# A nanobody against a HicB family antitoxin

A phenylalanine lies on a strand of the target, a bacterial type II HicB family antitoxin, next to a helix rich in acidic side chains. What should a nanobody offer such a surface? Every structure and binding effect that follows comes from computer prediction, with nothing measured.

The target sequence is: MIKIEIYHDGEFYCARCIDDLDIFSQGKTLDEVVKNIKEAIILYFEDEPSDLAGFDRNPSIFSMMDLGEVHV

The starting nanobody is: DVQLVESGGGLVQPGGSLRLSCAASGRTFSRDIMGWFRQAPGKAREFVVAIWYNGDTLDAVSLEGRFTISRDNAKNTVYLQINSLRPEDTAVYYCASFERPYSVDPRDPDEADYWGQGTLVTVSS

This is the structural model for those sequences.
């Protein structure tokens, strides 16, 4: 399972891998960043196939979203 | 050898439009993120706009949508359309490419792998 954090940095939605994989993407909308991070993962493993060898099958993705602060 | 060559810069009046080109050679750029940056005199190089291999784009919010990037992979060329030009748009405009599109933030110029020489855009005041 690949763990992804999604957050908005004030300008764009961003997604980054929480694990030791160097994977990052961004988009204007949540739908775009979700699409883009999946494509980024595919491209990453094309270039780093040894990191894919740690999976018995196609990796699944889990994501969480940082909703930022709330003023109380 | 990898080369990015910008062209299309020049002197324009406020309110005008300009189209810049970036001709790439030496490798295939079809999976790269391609971007435009600019540098005004005495200022740091700043992000303008980027385009992904899938055609998605991000533009700097402060530029109010006046800058549009496009790419033609058959010609290995990227374009920047600049509309409603203002004197503060005066800068040298640089084309950049990012070889590892899955791990870079294209807003960070330090992450670019290749740069062009730049083309000067001057907007009269």
């Amino acid at each position: 399972m690949i763990k992804i954090e999604i957050y908005h940095d004030g300008e764009f939605y961003c997604a980054r891998c929480i694990d030791d994989l160097d994977i990052f993407s961004q988009g204007k909308t949540l739908d775009e960043v979700v699409k883009n991070i999946k494509e980024a993962i595919i491209l990453y493993f094309e270039d780093e196939p040894s990191d894919l060898a740690g999976f018995d099958r196609n990796p699944s993705i889990f994501s969480m979203m940082d909703l930022g602060e709330v003023h109380v | 050898d990898v080369q990015l060559v910008e062209s299309g810069g020049g002197l324009v009046q406020p309110g005008g439009s300009l189209r810049l080109s970036c001709a790439a050679s030496g490798r295939t750029f079809s999976r790269d993120i391609m971007g435009w940056f600019r540098q005004a005199p005495g200022k740091a190089r700043e992000f303008v706009v980027a385009i992904w291999y899938n055609g998605d784009t991000l533009d700097a919010v402060s530029l109010e949508g006046r800058f549009t990037i496009s790419r033609d992979n058959a010609k290995n060329t990227v374009y920047l359309q600049i509309n409603s030009l203002r004197p503060e748009d005066t800068a040298v405009y640089y084309c950049a490419s990012f070889e590892r599109p899955y791990s870079v933030d294209p807003r960070d110029p330090d992450e670019a792998d290749y740069w062009g020489q730049g083309t000067l855009v001057t907007v009269s005041s």

Residues are numbered sequentially along each chain, without an antibody numbering scheme. Each round makes one substitution in the nanobody and compares it with the running best.

## Around the target's helix and strand

In CDR2, Tyr53 rests against the target's Leu43. What happens with the smaller side chain of Y53L? The substitution is predicted to be neutral and is not kept. Leucine touches both Leu43 and Glu39, so the aromatic ring appears dispensable.

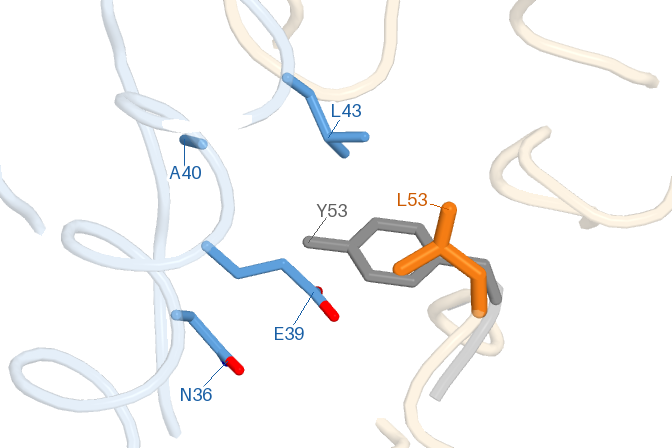
Y53L near Glu39 and Leu43, with the old side chain in gray, the new one in orange and target residues in blue. In every panel, a dashed line is a polar contact in that particular model; the discussion ignores those that don't recur across predictions.

Arg100 in CDR3 forms a salt bridge with the target's Glu48. How does R100Y fare? It is predicted to be strongly deleterious. No reliable bound arrangement emerges, perhaps because a positive charge is lost beside an acidic surface.

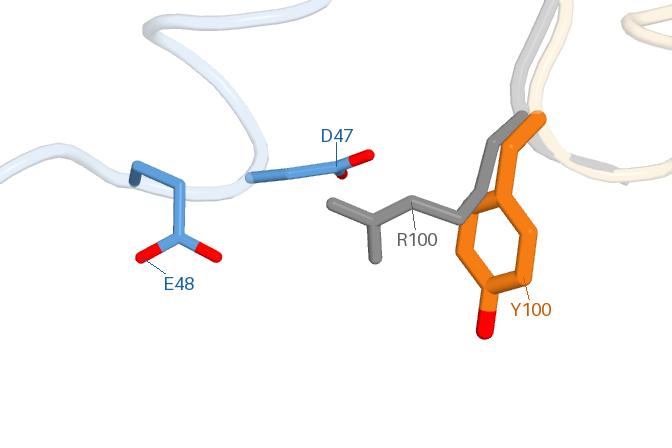
R100Y with the target's Asp47 and Glu48.

Asp105 lies against the target's Phe24. Would D105F suit that aromatic neighbor? The prediction is deleterious. The model cannot place this variant with confidence, so pairing the two rings remains only an idea.

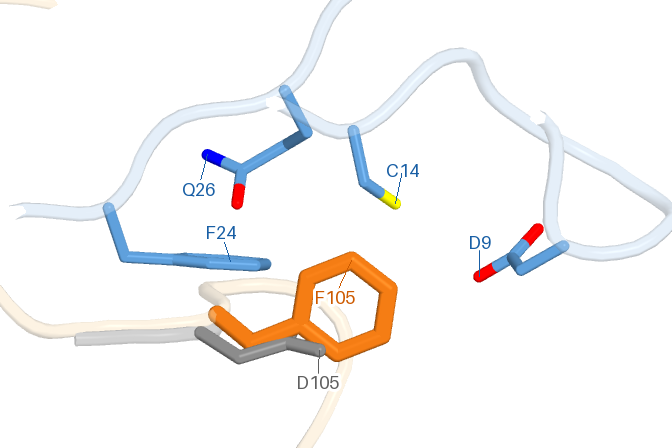
D105F with the target's Asp9, Cys14, Phe24 and Gln26.

Ser103 touches the target's Asp22. What does the added bulk of S103F do? Its predicted effect is neutral, and serine stays. The ring reaches Ile23 and Tyr44 as well as Asp22, which shows that more contact need not improve a design.

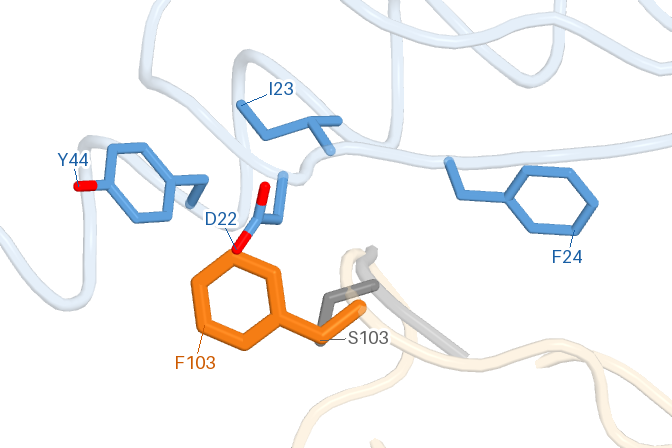
S103F with the target's Asp22, Ile23, Phe24 and Tyr44.

Tyr102 pairs its backbone with the target's Phe24, nestles among Ala40, Leu43, Tyr44 and Asp47, and hydrogen-bonds to Asp47. Can Y102R serve here? A strongly deleterious effect is predicted, and the binding geometry becomes uncertain. Arginine could complement Asp47, but it probably cannot replace a ring in this largely hydrophobic niche.

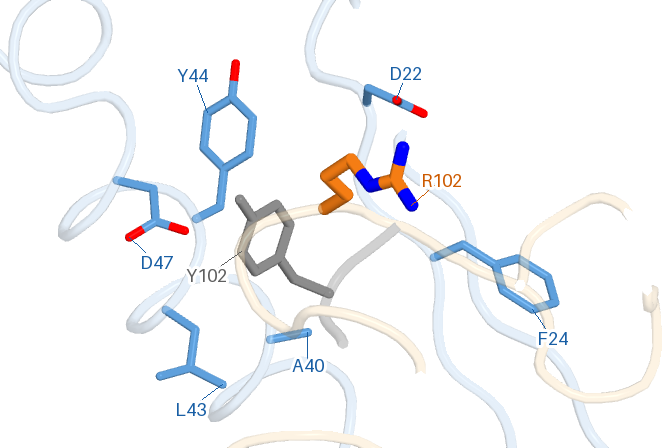
Y102R laid onto the earlier design's pose, with the target's Phe24, Ala40, Leu43, Tyr44 and Asp47.

## Across the three binding loops

Back in CDR2, Asp56 makes a salt bridge with the target's Lys35. What follows when D56N removes the charge? This is predicted to be beneficial, and it becomes the running best. Asn56 contacts the target's Glu32 and hydrogen-bonds to Asn36, while the nanobody's Trp52 gains a hydrogen bond to Ser25 and contact with Asn36. A neutral amide can donate hydrogen bonds and probably sits more comfortably beside Glu32.

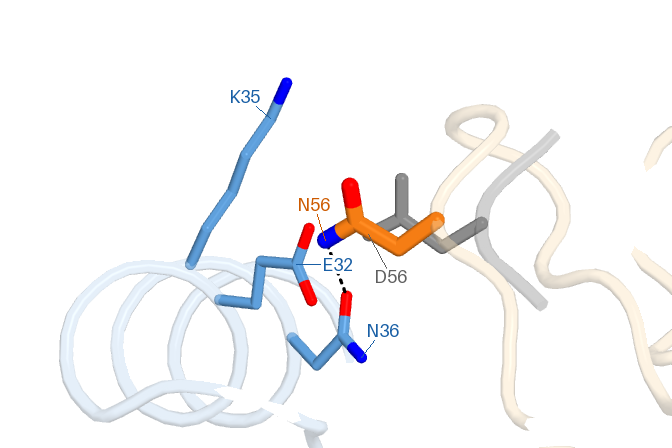
D56N with the target's Glu32, Lys35 and Asn36.

Thr28 in CDR1 has no lasting contact with the target. Does T28D make a difference? The prediction is beneficial, so it joins D56N in the running best. Asp28 also stays clear of the target. Elsewhere, the nanobody's Asp59 recovers the salt bridge to the target's Lys28 seen in the starting design, but the contacts do not explain how.

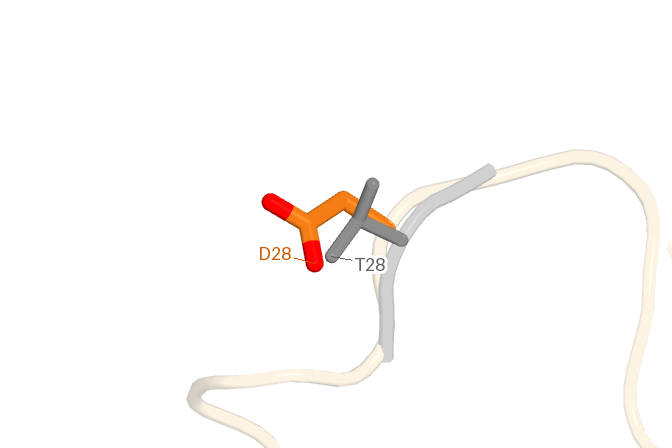
T28D, with no target residue close enough to be drawn.

The nanobody's Asp105 now only grazes the target's Phe24 and Gln26. What about the similarly shaped amide of D105N? It is predicted to be strongly deleterious. Asn105 rests on Phe24, while the nanobody's Arg31, Trp52 and Asn54 each lose a contact. Since phenylalanine also fared poorly, aspartate may help shape CDR3, although its target contacts offer no clear explanation.

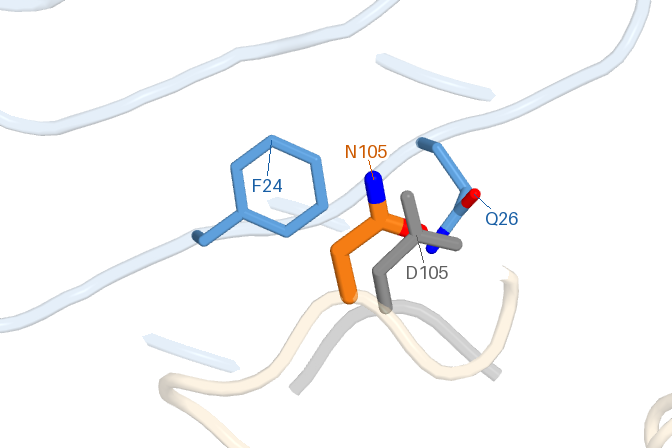
D105N with the target's Phe24 and Gln26.

Asn56 hydrogen-bonds to the target's Asn36 and to the backbone of Glu32. How does the indole of N56W compare? Here the predicted effect is strongly deleterious. Tryptophan extends to Gln26 and Gly27 and bonds to Glu32, but neither it nor the nanobody's Asn54 keeps a hydrogen bond to Asn36. Its bulk probably disturbs a close polar network.

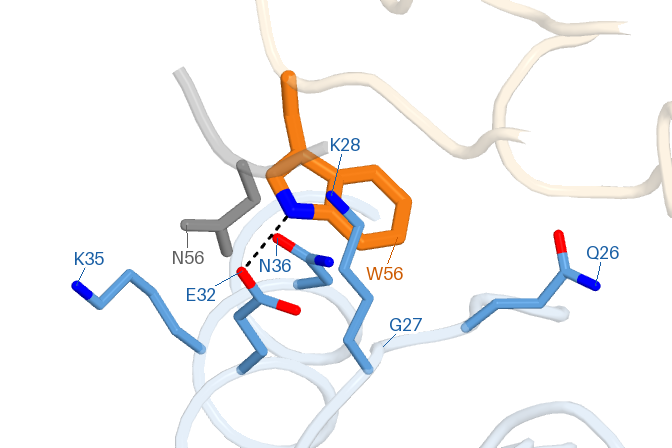
N56W with the target's Gln26, Gly27, Glu32 and Asn36.

Val104 in CDR3 uses its backbone to hydrogen-bond with the target's Gln26. What does V104P do to this loop? The substitution is predicted to be deleterious. Proline merely brushes Phe24, and the bond to Gln26 is gone. Its missing backbone NH and restricted geometry are plausible causes.

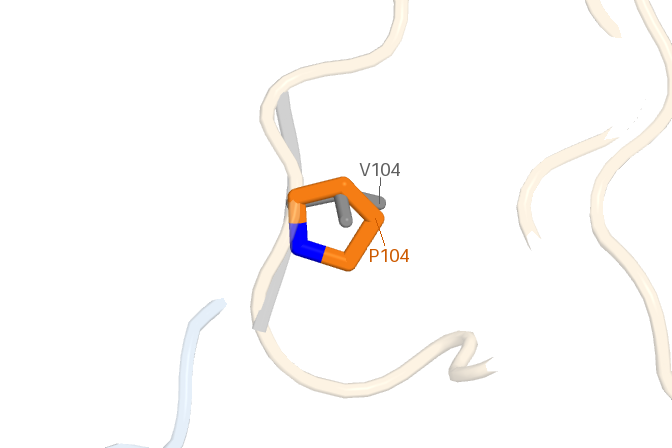
V104P, with no target residue close enough to be drawn.

## CDR1 and CDR2 along the helix

Arg31 leans on the target's Leu43 and forms a salt bridge with Asp47. How does the short, polar side chain of R31T do? A strongly deleterious result is predicted. Threonine still touches Leu43 but has no salt bridge, which suggests that the charge matters.

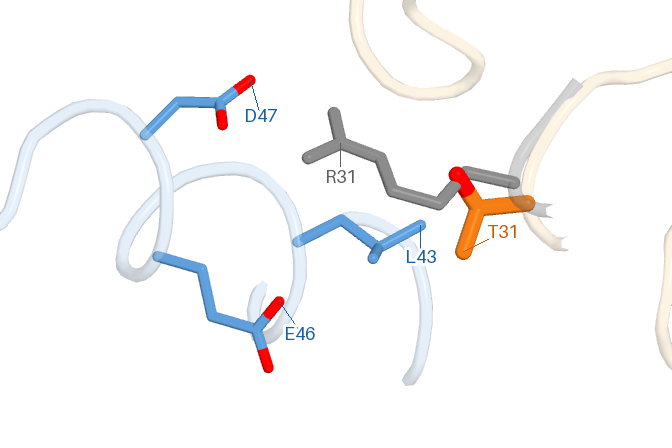
R31T with the target's Leu43, Glu46 and Asp47.

Leu58 sits against the target's Phe12, Gly27 and Lys28. What comes of enlarging it with L58W? This is predicted to be strongly deleterious. Tryptophan adds contacts with Gln26 and Asn36, but the nanobody's Trp52 loses its contact with Asn36 and Asn54 its hydrogen bond there. As at position 56, a large ring seems to displace useful neighbors.

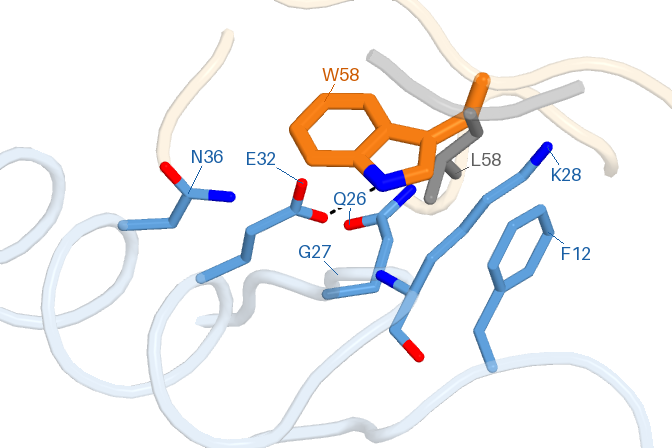
L58W with the target's Phe12, Gln26, Gly27, Lys28 and Asn36.

Would a hydrophobic side chain, R31V, suit the spot where Arg31 meets the target's Leu43 and Asp47? The prediction is deleterious, though less so than for threonine. Valine retains only the Leu43 contact. It may suit leucine better than threonine does, but it cannot pair with Asp47.

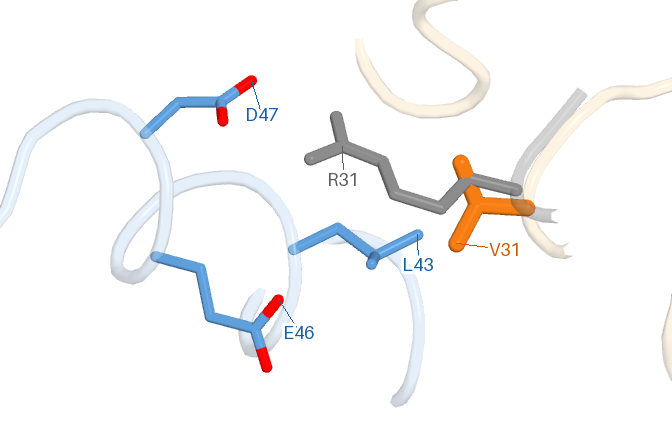
R31V with the target's Leu43, Glu46 and Asp47.

In the running best, Tyr53 no longer touches the target consistently. What does Y53K bring? It is predicted to be beneficial and is carried forward. Lys53 lies against the target's Glu39, the nanobody's Arg31 gains a salt bridge to Glu46, and Asn54 exchanges its hydrogen bond to Glu39 for one involving backbone. Positive charge probably suits this acidic helix, although Lys53 itself shows no salt bridge.

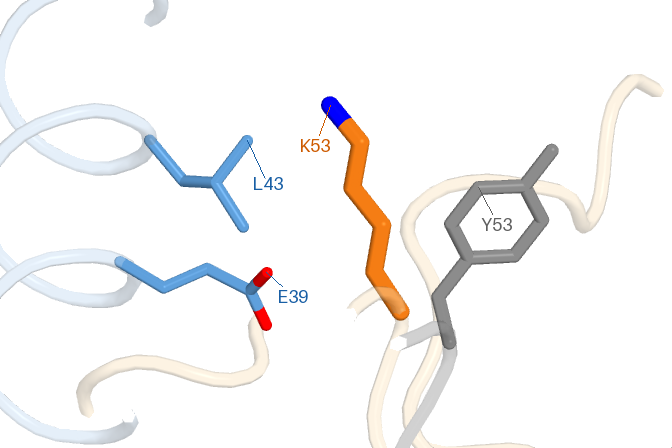
Y53K with the target's Glu39 and Leu43.

With Lys53 resting on the target's Glu39, does K53R change anything? The exchange is predicted to be neutral, so lysine remains. Arginine makes the same contact. Together with the earlier leucine result, this suggests that charge counts for more than shape here.

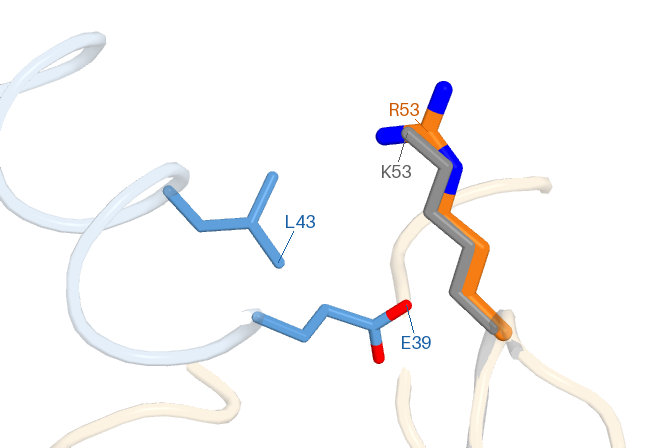
K53R with the target's Glu39 and Leu43.

Asn54 touches the target's Lys35 and hydrogen-bonds with Asn36 and Glu39. What does the extra methylene of N54Q do? Its effect is predicted to be deleterious. Glutamine keeps the Asn36 bond and still touches Glu39, but the Lys35 contact and Glu39 bond disappear. The nanobody's Asn56 also loses its bond to the Glu32 backbone, so the network seems sensitive to length.

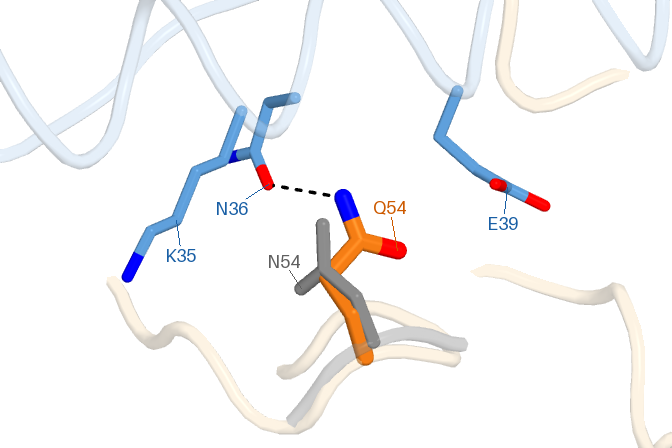
N54Q with the target's Lys35, Asn36 and Glu39.

Arg31 now pairs with both Glu46 and Asp47 of the target while touching Leu43. How does R31Y, with its ring and hydroxyl, compare? It is predicted to be strongly deleterious. Only the Leu43 contact survives. All three uncharged replacements lose ionic pairing, the likeliest shared cause of their decline.

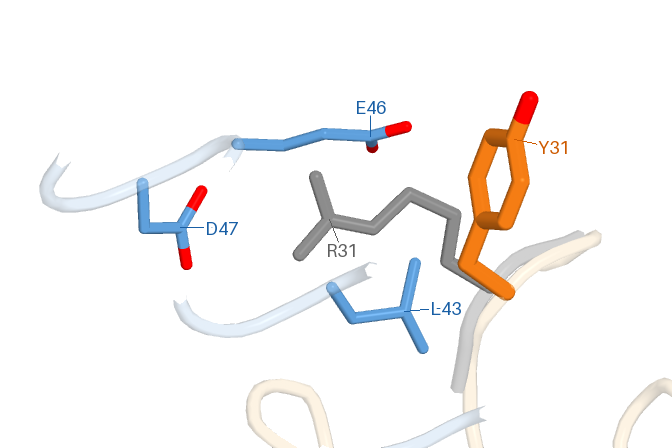
R31Y with the target's Leu43, Glu46 and Asp47.

## The whole interface

The best design overall carries T28D, Y53K and D56N. It is predicted to be far better than the start, and its interface is modelled with confidence.

Its sequence is: DVQLVESGGGLVQPGGSLRLSCAASGRDFSRDIMGWFRQAPGKAREFVVAIWKNGNTLDAVSLEGRFTISRDNAKNTVYLQINSLRPEDTAVYYCASFERPYSVDPRDPDEADYWGQGTLVTVSS

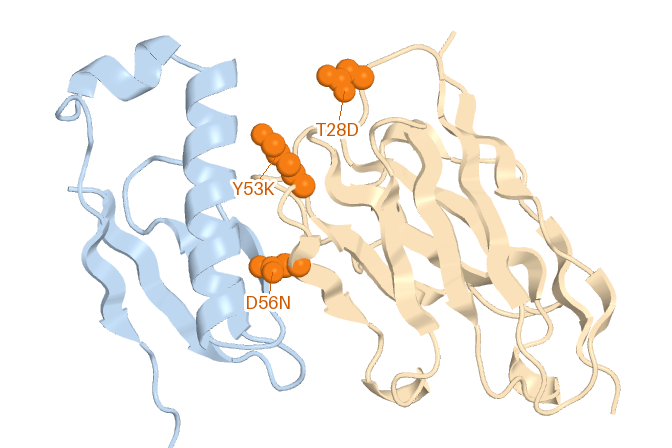
The final complex, with the target in pale blue, the nanobody in pale orange and the side chains that differ from the start as orange spheres.

So what does this target want? Along its acidic helix, the predictions favor positive charge: arginine at nanobody position 31 for Glu46 and Asp47, and lysine or arginine at 53 beside Glu39. They favor tyrosine at 102 for the niche around Ala40, Leu43 and Tyr44, and short, neutral amides at 54 and 56 around Asn36. Leucine at 58 and valine at 104 suit the target's strand.

The nanobody's Trp52, Asp59 and Arg107 also carry modelled contacts, to Ser25, Lys28 and the Asp9–Glu11 pair respectively, but no round tests them. Asp28, Arg100 and Asp105 are favored in the nanobody despite lacking steady contacts in the final model.

The predictions argue against removing the charge at 31, 100 or 105, placing proline at 104, lengthening Asn54, or crowding 56 and 58 with tryptophan. On this surface, they favor matched charges and closely fitted hydrogen bonds over added bulk.